The target was 7-carboxy-7-deazaguanine synthase (QueE) from Hyperthermus butylicus. Its binding site combined loops with strand and helix residues, forming a largely nonpolar patch bordered by charged and polar side chains. No experiment informed this work: the structures and the effects on binding were all predicted by computation.

Target sequence: MSRSARRKTSALNTVLRVVEVFASIQGEGPFTGTYSVFVRLAGCNLRCPFCDTRYAWSLEAGKPLGVEELVEEIARYEPSLVVITGGEPLLQRHPLNSLVEGLESLGLRVQLETNGILPAPARDEQLWRVYHVVSPKDVPVRVPGAKLHPSWVDYARATGRAWFKFLVANEQHVREVAEYVAKLGIPRSRVYIMPLTPEKLDMKELLELHSRIASLAVKWRLNFSPRLHLLVQLP

Starting sequence of the 99-residue minibinder: SEFLRLAKIYQRAAERALRKGDYEKAVYYLYLVADLALEKGDLELAIEYLEKAAEIAQRANLRELEARVYELLARVYEALGDKEKAEEYRRKAEEIREG

Folding the sequences together gives this model.
């Protein structure tokens, strides 16, 4: 086999640490409502106090899966969107690029969820061509060590394939987001605010929180992200 | 009122977290209640929740959250016009971040 063919075969045998794969609805951000397969990767570079997926923090929480096997498993769901999430998926950047290559060869749309601490994709990465929802954790929620890498703003401007989603609990948080995105030169059309949603809310509480944050989104001329899967009781 | 309904959401979330021994979530949600109170100018209520959050954070050795609670206490005392207390809490937060 040629060196190029061997390298492609080796990349397809690359291993990812995967916590779970499941079908559901994308409940957040610009692709809300889309029938999706979620791939949750192990490992995170943050320990957010409000995290609802703490079981993905450790790399050891993931099982090793070959990229080729994972592509085949995902394809069987016939998804409209493949959502790669975690922990922080970019901690497994090299095999993640291999997964993206395999998924795109089948014509599957891919969206990555990231906290934006690690740099945005380079032009020669497979990740360059996919969609990204970047959720900074430095403002307004102020998680230590969560500084957004500036390359994400450049990437969004160059490609149009990144959106920025912020957890907020009140109007002061929304004001901070507005100031932050203005300072970085992020247009409002790429910004989502989403309710910081505790676990185990009853439906009345969940709707009240959504209603308040949605009203603030209108007031501040920002996009609103629901937690739709919570409203319709899907994983 | 809308403020009271939102404050109750985070207050009950903090209570649930305490019952499960999740002190990080409990402190963070009490902090959010206080942040809401400050937004509405109820400084006494903000102090009440922040003092509870500080006690829990200190006993549970949650240094980063303890520092954040002190930072918000400093903002609340600044809003009260008590510059001495505001500076005291800023210093407390800085000591944690430097240690």
């Amino acid at each position: 086999m040629s060196r190029s063919a061997r390298r492609k075969t080796s990349a397809l045998n690359t291993v990812l640490r995967v916590v779970e794969v499941f079908a559901s609805i994308q409940g957040e951000g610009p692709f809300t409502g889309t029938y999706s397969v979620f791939v949750r990767l192990a490992g995170c570079n943050l320990r957010c106090p409000f995290c609802d997926t703490r079981y993905a923090w450790s790399l050891e929480a993931g099982k090793p899966l070959g990229v080729e096997e994972l592509v085949e498993e995902i394809a069987r769901y016939e998804p409209s969107l493949v959502v790669i999430t975690g922990g922080e998926p970019l901690l497994q950047r090299h095999p993640l690029n291999s997964l993206v290559e395999g998924l795109e060869s089948l014509g599957l749309r891919v969206q990555l969820e990231t906290n934006g601490i690690l740099p945005a994709p380079a032009r020669d990465e497979q990740l360059w061509r996919v969609y990204h929802v970047v959720s900074p954790k430095d403002v307004p929620v102020r998680v230590p060590g969560a500084k957004l890498h500036p390359s994400w703003v450049d990437y969004a401007r160059a490609t149009g394939r990144a959106w920025f989603k912020f957890l907020v609990a009140n109007e002061q948080h929304v004001r901070e987001v507005a100031e932050y995105v203005a300072k970085l030169g992020i247009p409002r059309s790429r910004v989502y605010i989403m309710p910081l949603t505790p676990e185990k809310l009853d439906m009345k509480e969940l709707l009240e929180l959504h209603s308040r944050i949605a009203s603030l989104a209108v007031k501040w001329r920002l996009n609103f992200s629901p937690r739709l899967h919570l409203l319709v009781q899907l994983p | 009122s809308e403020f009271l309904r939102l404050a109750k959401i985070y207050q009950r979330a903090a209570e649930r977290a305490l019952r499960k021994g999740d002190y990080e979530k409990a402190v963070y949600y009490l902090y959010l209640v206080a942040d809401l109170a400050l937004e509405k100018g109820d400084l006494e209520l903000a102090i009440e929740y922040l003092e509870k959050a500080a006690e829990i954070a200190q006993r549970a050795n949650l240094r980063e959250l303890e520092a954040r609670v002190y930072e918000l206490l400093a903002r609340v005392y600044e809003a009260l016009g008590d510059k001495e207390k505001a500076e005291e809490y800023r210093r407390k937060a800085e000591e944690i971040r430097e240690g």

In the starting model, the binder's first helix lay against target Pro198, Leu201 and Leu209 and formed salt bridges with Glu205, Glu208 and Arg212. Its second helix ran from target Pro49 and Phe50, across Leu196 and Ala169, to Asn170 and His173. Its fourth helix reached the target loop containing Val141, Arg142 and Pro144. Each round altered the best design so far, the incumbent, and was judged against it.

Round 1 combined Y28I and R68L, which left predicted binding about the same. On the second helix, binder Tyr28 had rested against target Pro49, Phe50 and Leu196, whereas the smaller isoleucine reached only Pro49. On the fourth, Leu68 replaced the arginine's hydrogen bonds to the backbone of target Val141 and Arg142 with a nonpolar contact to Val141. The two effects may have offset each other, and the starting design was retained.

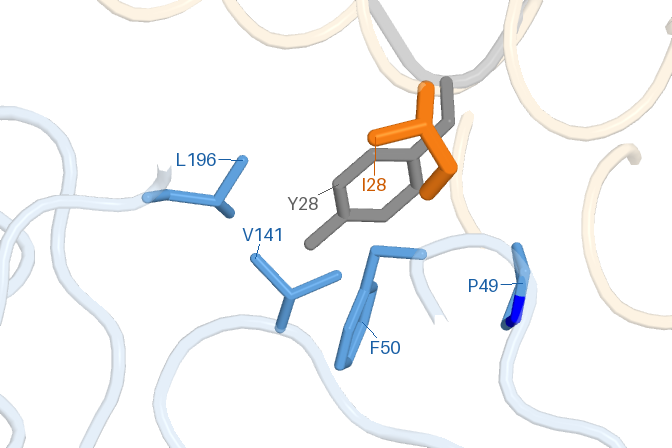
Y28I is shown with the old side chain in gray, the new one in orange, and target Pro49, Phe50, Val141 and Leu196 in blue. Dashes in these pictures mark polar contacts in a single prediction; a bond that most other predictions lack is treated as absent in the text.

In round 2, D35E and L36F were computed to be slightly favorable. Both lay on the second helix. Binder Asp35 had hydrogen-bonded to target Asn170 and His173, and the longer glutamate kept only the bond to His173, while Phe36 met Asn170 as leucine had. These contacts did not readily explain the gain, but the pair was carried forward.

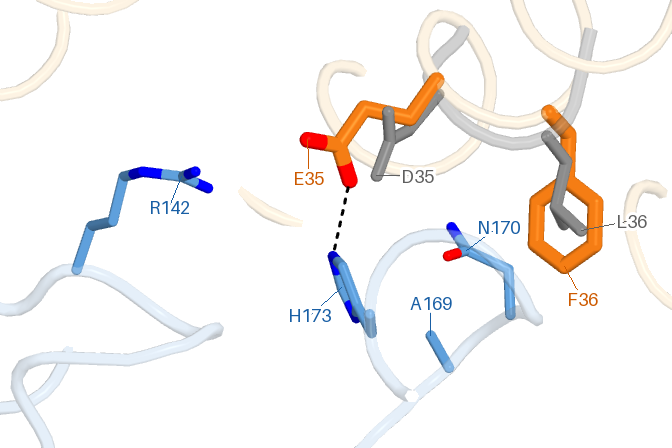
D35E and L36F appear with target Arg142, Ala169, Asn170 and His173.

Round 3 made the changes F36L and E71D, which the calculation slightly favored. The restored Leu36 only grazed target Ala169 and Asn170, and binder position 71, on the fourth helix, had no lasting contact with either side chain. Binder Glu2 recovered a salt bridge to target Arg212 lost in the previous round. An aromatic ring at position 36 thus seemed unnecessary, and this design became the incumbent.

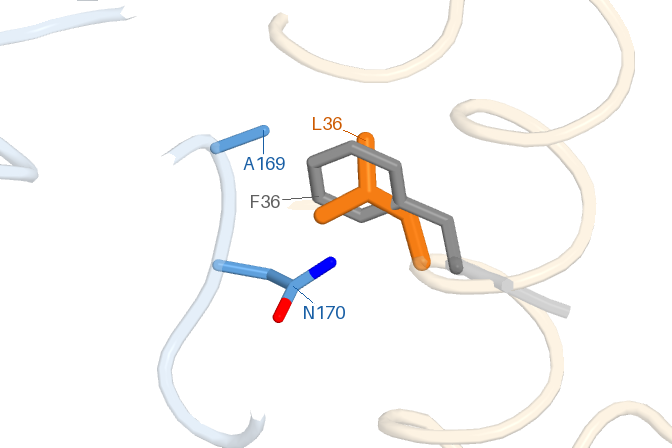
F36L is shown beside target Ala169 and Asn170.

Round 4 introduced L4A, L18K and D71E, with no appreciable effect on predicted binding. Binder positions 4 and 18 lay on the first helix and, like position 71, did not engage the target before or after, consistent with the neutral result. The incumbent stood.

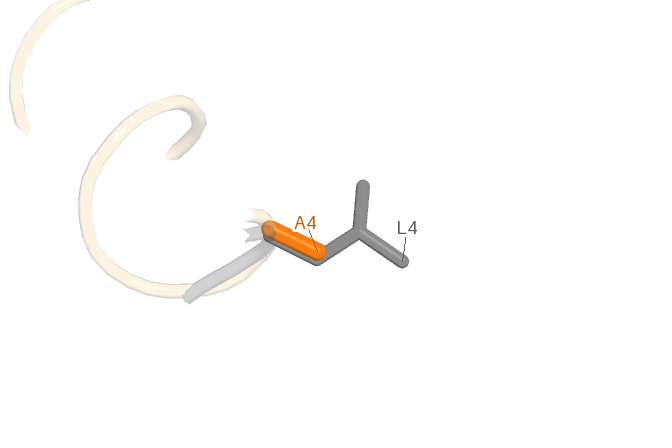
L4A is shown with no target residue near enough to be drawn.

D71E and R75L, in round 5, were computed to be roughly neutral. Neither fourth-helix position held a persistent contact in either design, so removing the arginine's charge apparently mattered little here. Neither change was kept.

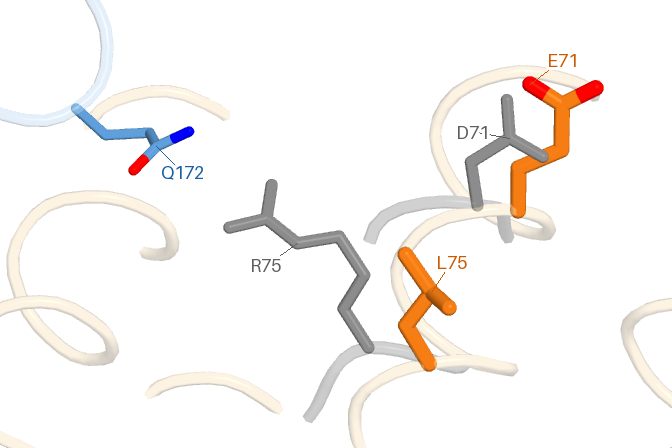
R75L and D71E appear with target Gln172.

Round 6 paired F3M with D71E and was predicted to strengthen binding slightly. Binder Phe3, early in the first helix, had made no sustained contact, while the flexible methionine brushed target Arg212. Binder Glu71 remained off the interface, and Leu36 settled against target Asn170. Such small shifts gave no firm explanation, but both changes entered the incumbent.

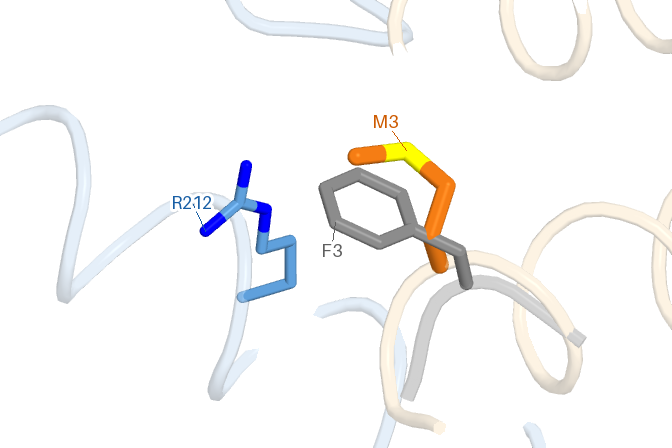
F3M is shown near target Arg212.

In round 7, M3F and L32I were slightly favored by the calculation. Restoring Phe3 removed the marginal contact with target Arg212. On the second helix, Ile32 sat against target Ala169 and Leu196 just as leucine had, and binder Tyr10 gained contact with target Leu209. Isoleucine branches closer to the backbone and may have fitted this nonpolar patch better, although its effect was not isolated. The new incumbent differed from the start only by L32I and D35E.

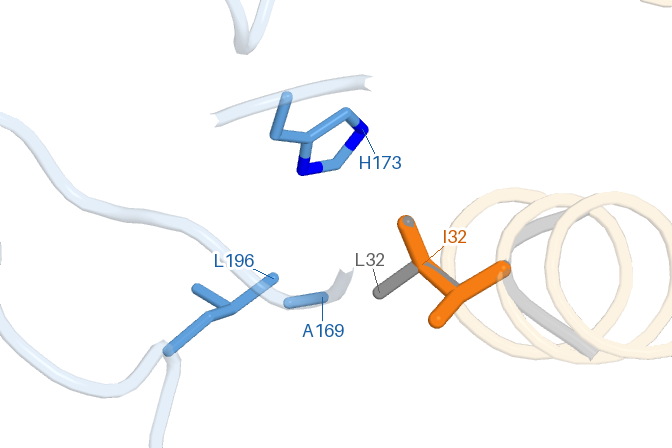
L32I appears with target Ala169, His173 and Leu196.

Round 8 tested I32L with R63E, a pair predicted to weaken binding slightly. Leu32 still touched target Ala169 and Leu196, and position 63, on the fourth helix, had no target partner with either charge. Binder Glu35, however, no longer lay against target His173, hinting that the shape of residue 32 influenced its neighbor one turn along the helix. The incumbent was retained.

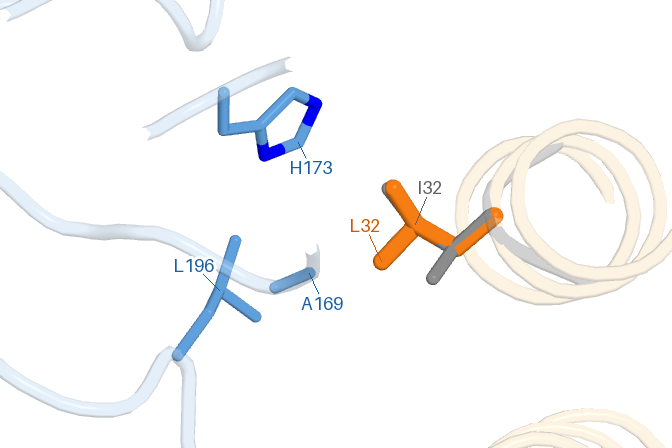
I32L from round 8 is shown with target Ala169, His173 and Leu196.

R5K and I32L, in round 9, were computed to be slightly unfavorable. On the first helix, Lys5 stayed against target Glu208 but lacked the salt bridge made by the longer arginine. Leu32 kept the same partners as isoleucine, while binder Tyr10 lost target Leu209. Either loss could have contributed, and the pair was discarded.

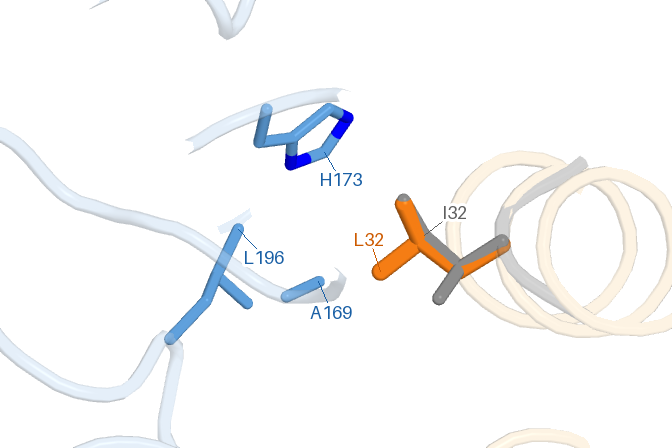
Target Ala169, His173 and Leu196 are drawn around I32L from round 9.

Round 10 combined K8E, L18E and I32L, which the calculation slightly disfavored. Binder positions 8 and 18 remained off the interface, and Leu32 preserved the contacts with target Ala169 and Leu196. Salt bridges appeared elsewhere, but those from binder Glu2 to target Arg212 and from binder Arg5 to target Glu208 disappeared, and Tyr10 again parted from target Leu209. The incumbent stood, and the repeated small penalty suggested a preference for Ile32.

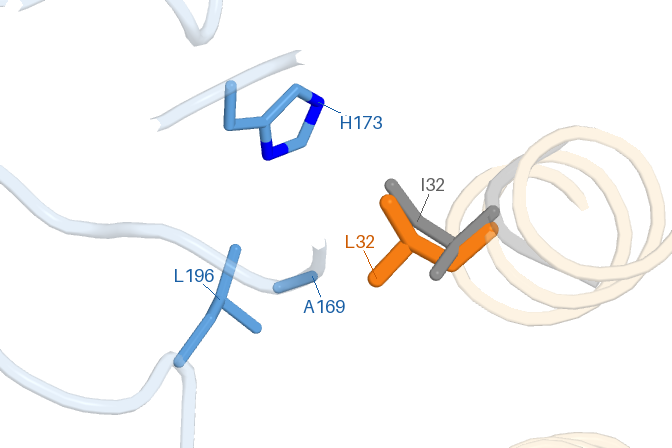
I32L from round 10 appears beside target Ala169, His173 and Leu196.

In round 11, I32L and L72W were predicted to weaken binding. Position 32 kept its partners, and neither leucine nor tryptophan at fourth-helix position 72 engaged the target. Binder Ile9, Tyr10 and Glu35 nevertheless lost their packing against target Glu208, Leu209 and His173, respectively. The bulky tryptophan may have added an indirect cost by disturbing the binder's helices. Neither change was adopted.

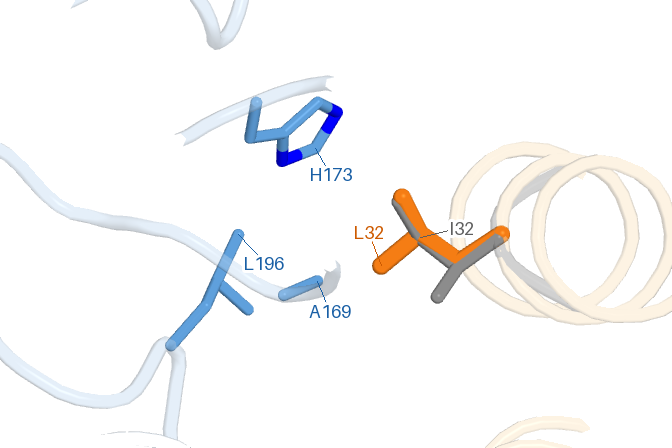
I32L from round 11 is drawn with target Ala169, His173 and Leu196.

Round 12 introduced Y29T and R68Y and was computed to be unfavorable. Binder Tyr29, on the second helix, had lain against target Pro198, whereas the short threonine only skimmed Phe50. Tyr68 stayed against target Arg142 but lost the arginine's hydrogen bond to the Val141 backbone. Aromatic rings pair well with proline, so the loss at Pro198 was a plausible, though unisolated, cause. The incumbent remained.

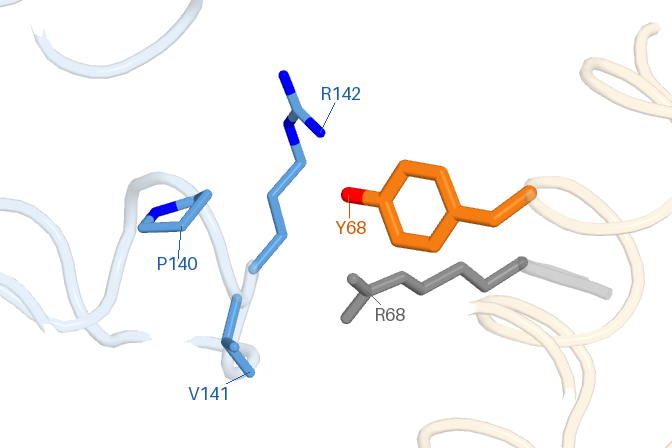
R68Y is shown with target Pro140, Val141 and Arg142.

R68L and E71D, in round 13, were predicted to strengthen binding. Binder Arg68 had hydrogen-bonded to the backbone of target Val141 but placed its positive charge near Arg142. Leucine kept contact with Arg142 without that repulsion, which may have outweighed the lost bond. Asp71 had no target partner, while binder Tyr10 gained target Leu196 and binder Lys25 gained target Phe50 and Arg54. Both changes were carried forward. If Leu68 supplied the benefit, Y28I may have masked it in round 1.

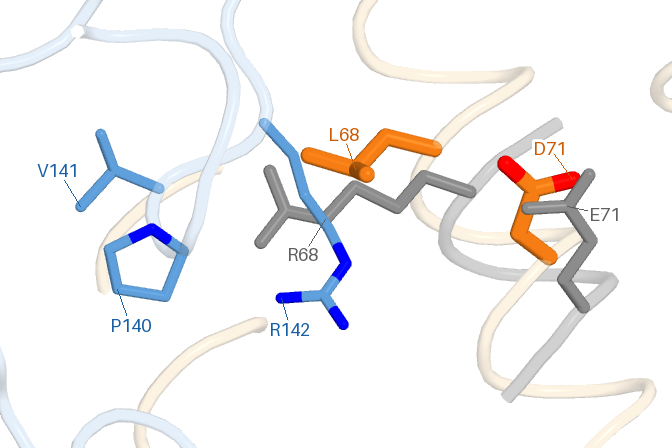
R68L and E71D appear with target Pro140, Val141 and Arg142.

Round 14 combined I32M, L68R and D71E, which the calculation strongly disfavored. Met32 touched target His173 instead of Ala169 and Leu196, and binder Glu35 lost a hydrogen bond to target Asn170. Arg68 regained backbone hydrogen bonds to the target loop, along with the like charge beside Arg142. This design was simply the round 7 incumbent with methionine at position 32. Because the drop exceeded the gain of round 13, leaving the nonpolar patch probably carried a cost of its own. The changes were rejected.

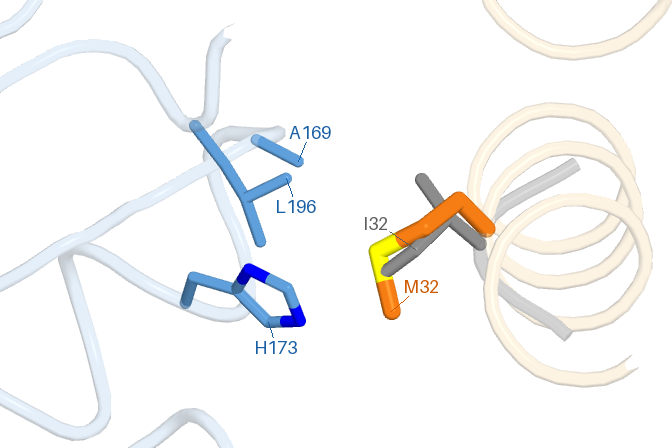
I32M is shown with target Ala169, His173 and Leu196.

In round 15, E2S, L68Y and R75E were computed to be unfavorable. Ser2, on the first helix, gave up the glutamate's salt bridge to target Arg212, and binder Leu6 and Tyr10 lost target Leu209 and Leu196, respectively. Tyr68 added contact with target Pro144 and a hydrogen bond to the Arg142 backbone, while Glu75 removed a positive charge near Arg142. The first-helix losses may have outweighed these apparent gains, and the incumbent was kept.

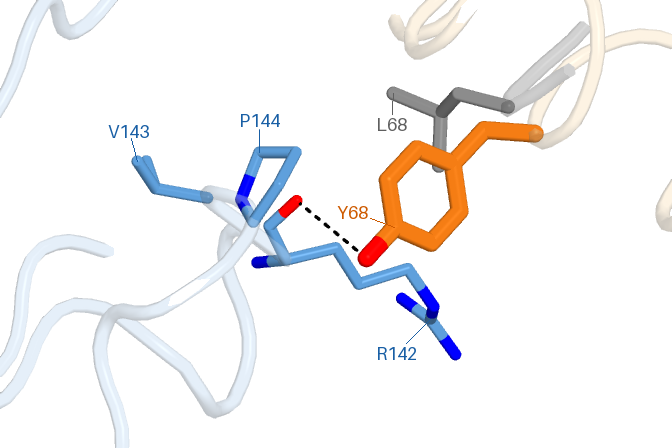
L68Y appears with target Arg142, Val143 and Pro144.

Round 16 made the changes R5K, Y10E and K25Y, which were predicted to weaken binding greatly. Binder Tyr10 had nestled among target Ala169, Leu196, Pro198 and Leu209 and hydrogen-bonded to the Leu196 backbone. Glutamate exchanged all of this for a salt bridge to target Arg212. Lys5 lost target Glu208, and Tyr25, on the second helix, traded a salt bridge with target Glu199 for packing and a backbone hydrogen bond. Removing the ring from the nonpolar patch seemed the likeliest cause, although the three effects could not be separated. None was kept.

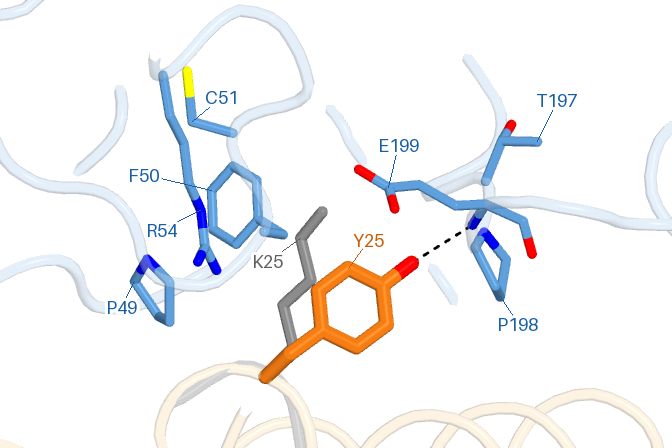
K25Y is shown with target residues including Phe50, Arg54, Pro198 and Glu199.

The best design overall came from round 13 and carried L32I, D35E, R68L and E71D. The calculation favored it far above the start, and its interface was predicted with confidence.

Final sequence: SEFLRLAKIYQRAAERALRKGDYEKAVYYLYIVAELALEKGDLELAIEYLEKAAEIAQRANLRELEALVYDLLARVYEALGDKEKAEEYRRKAEEIREG

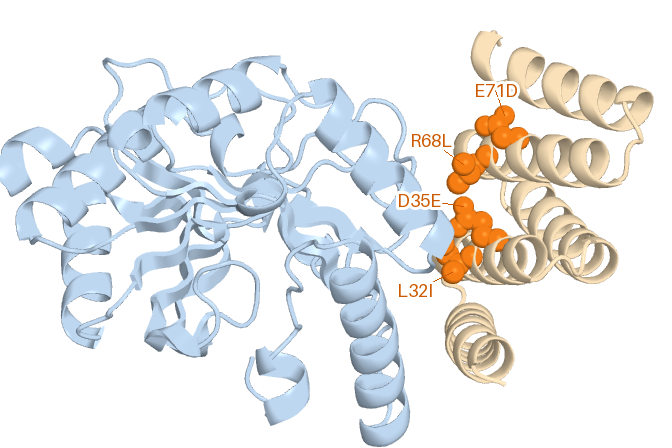
The final complex is shown with the target in pale blue, the binder in pale orange, and the side chains that differ from the start as orange spheres.

Taken together, the predictions favored a binder that covered the target's nonpolar patch with aromatic and branched side chains. Binder Tyr10 and Ile32 shared target Ala169 and Leu196, while Tyr29 covered target Pro198 and Tyr28 covered target Pro49 and Phe50. At the rim, the favored design paired binder Glu2 with target Arg212, binder Arg5 with target Glu208, and binder Glu35 with target Asn170 and His173. Beside target Arg142 it placed an uncharged leucine at position 68, whereas Asp71 had no evident interface role.

The calculations disfavored designs that removed the rings at binder positions 10 or 29, put methionine or, more mildly, leucine at position 32, or broke the first helix's salt bridges. Designs with arginine or tyrosine at position 68 also fell behind the best, even when those residues added hydrogen bonds. Because every round combined changes, these preferences remained inferences, but they pointed toward preserving nonpolar coverage at the center and matching charges around it.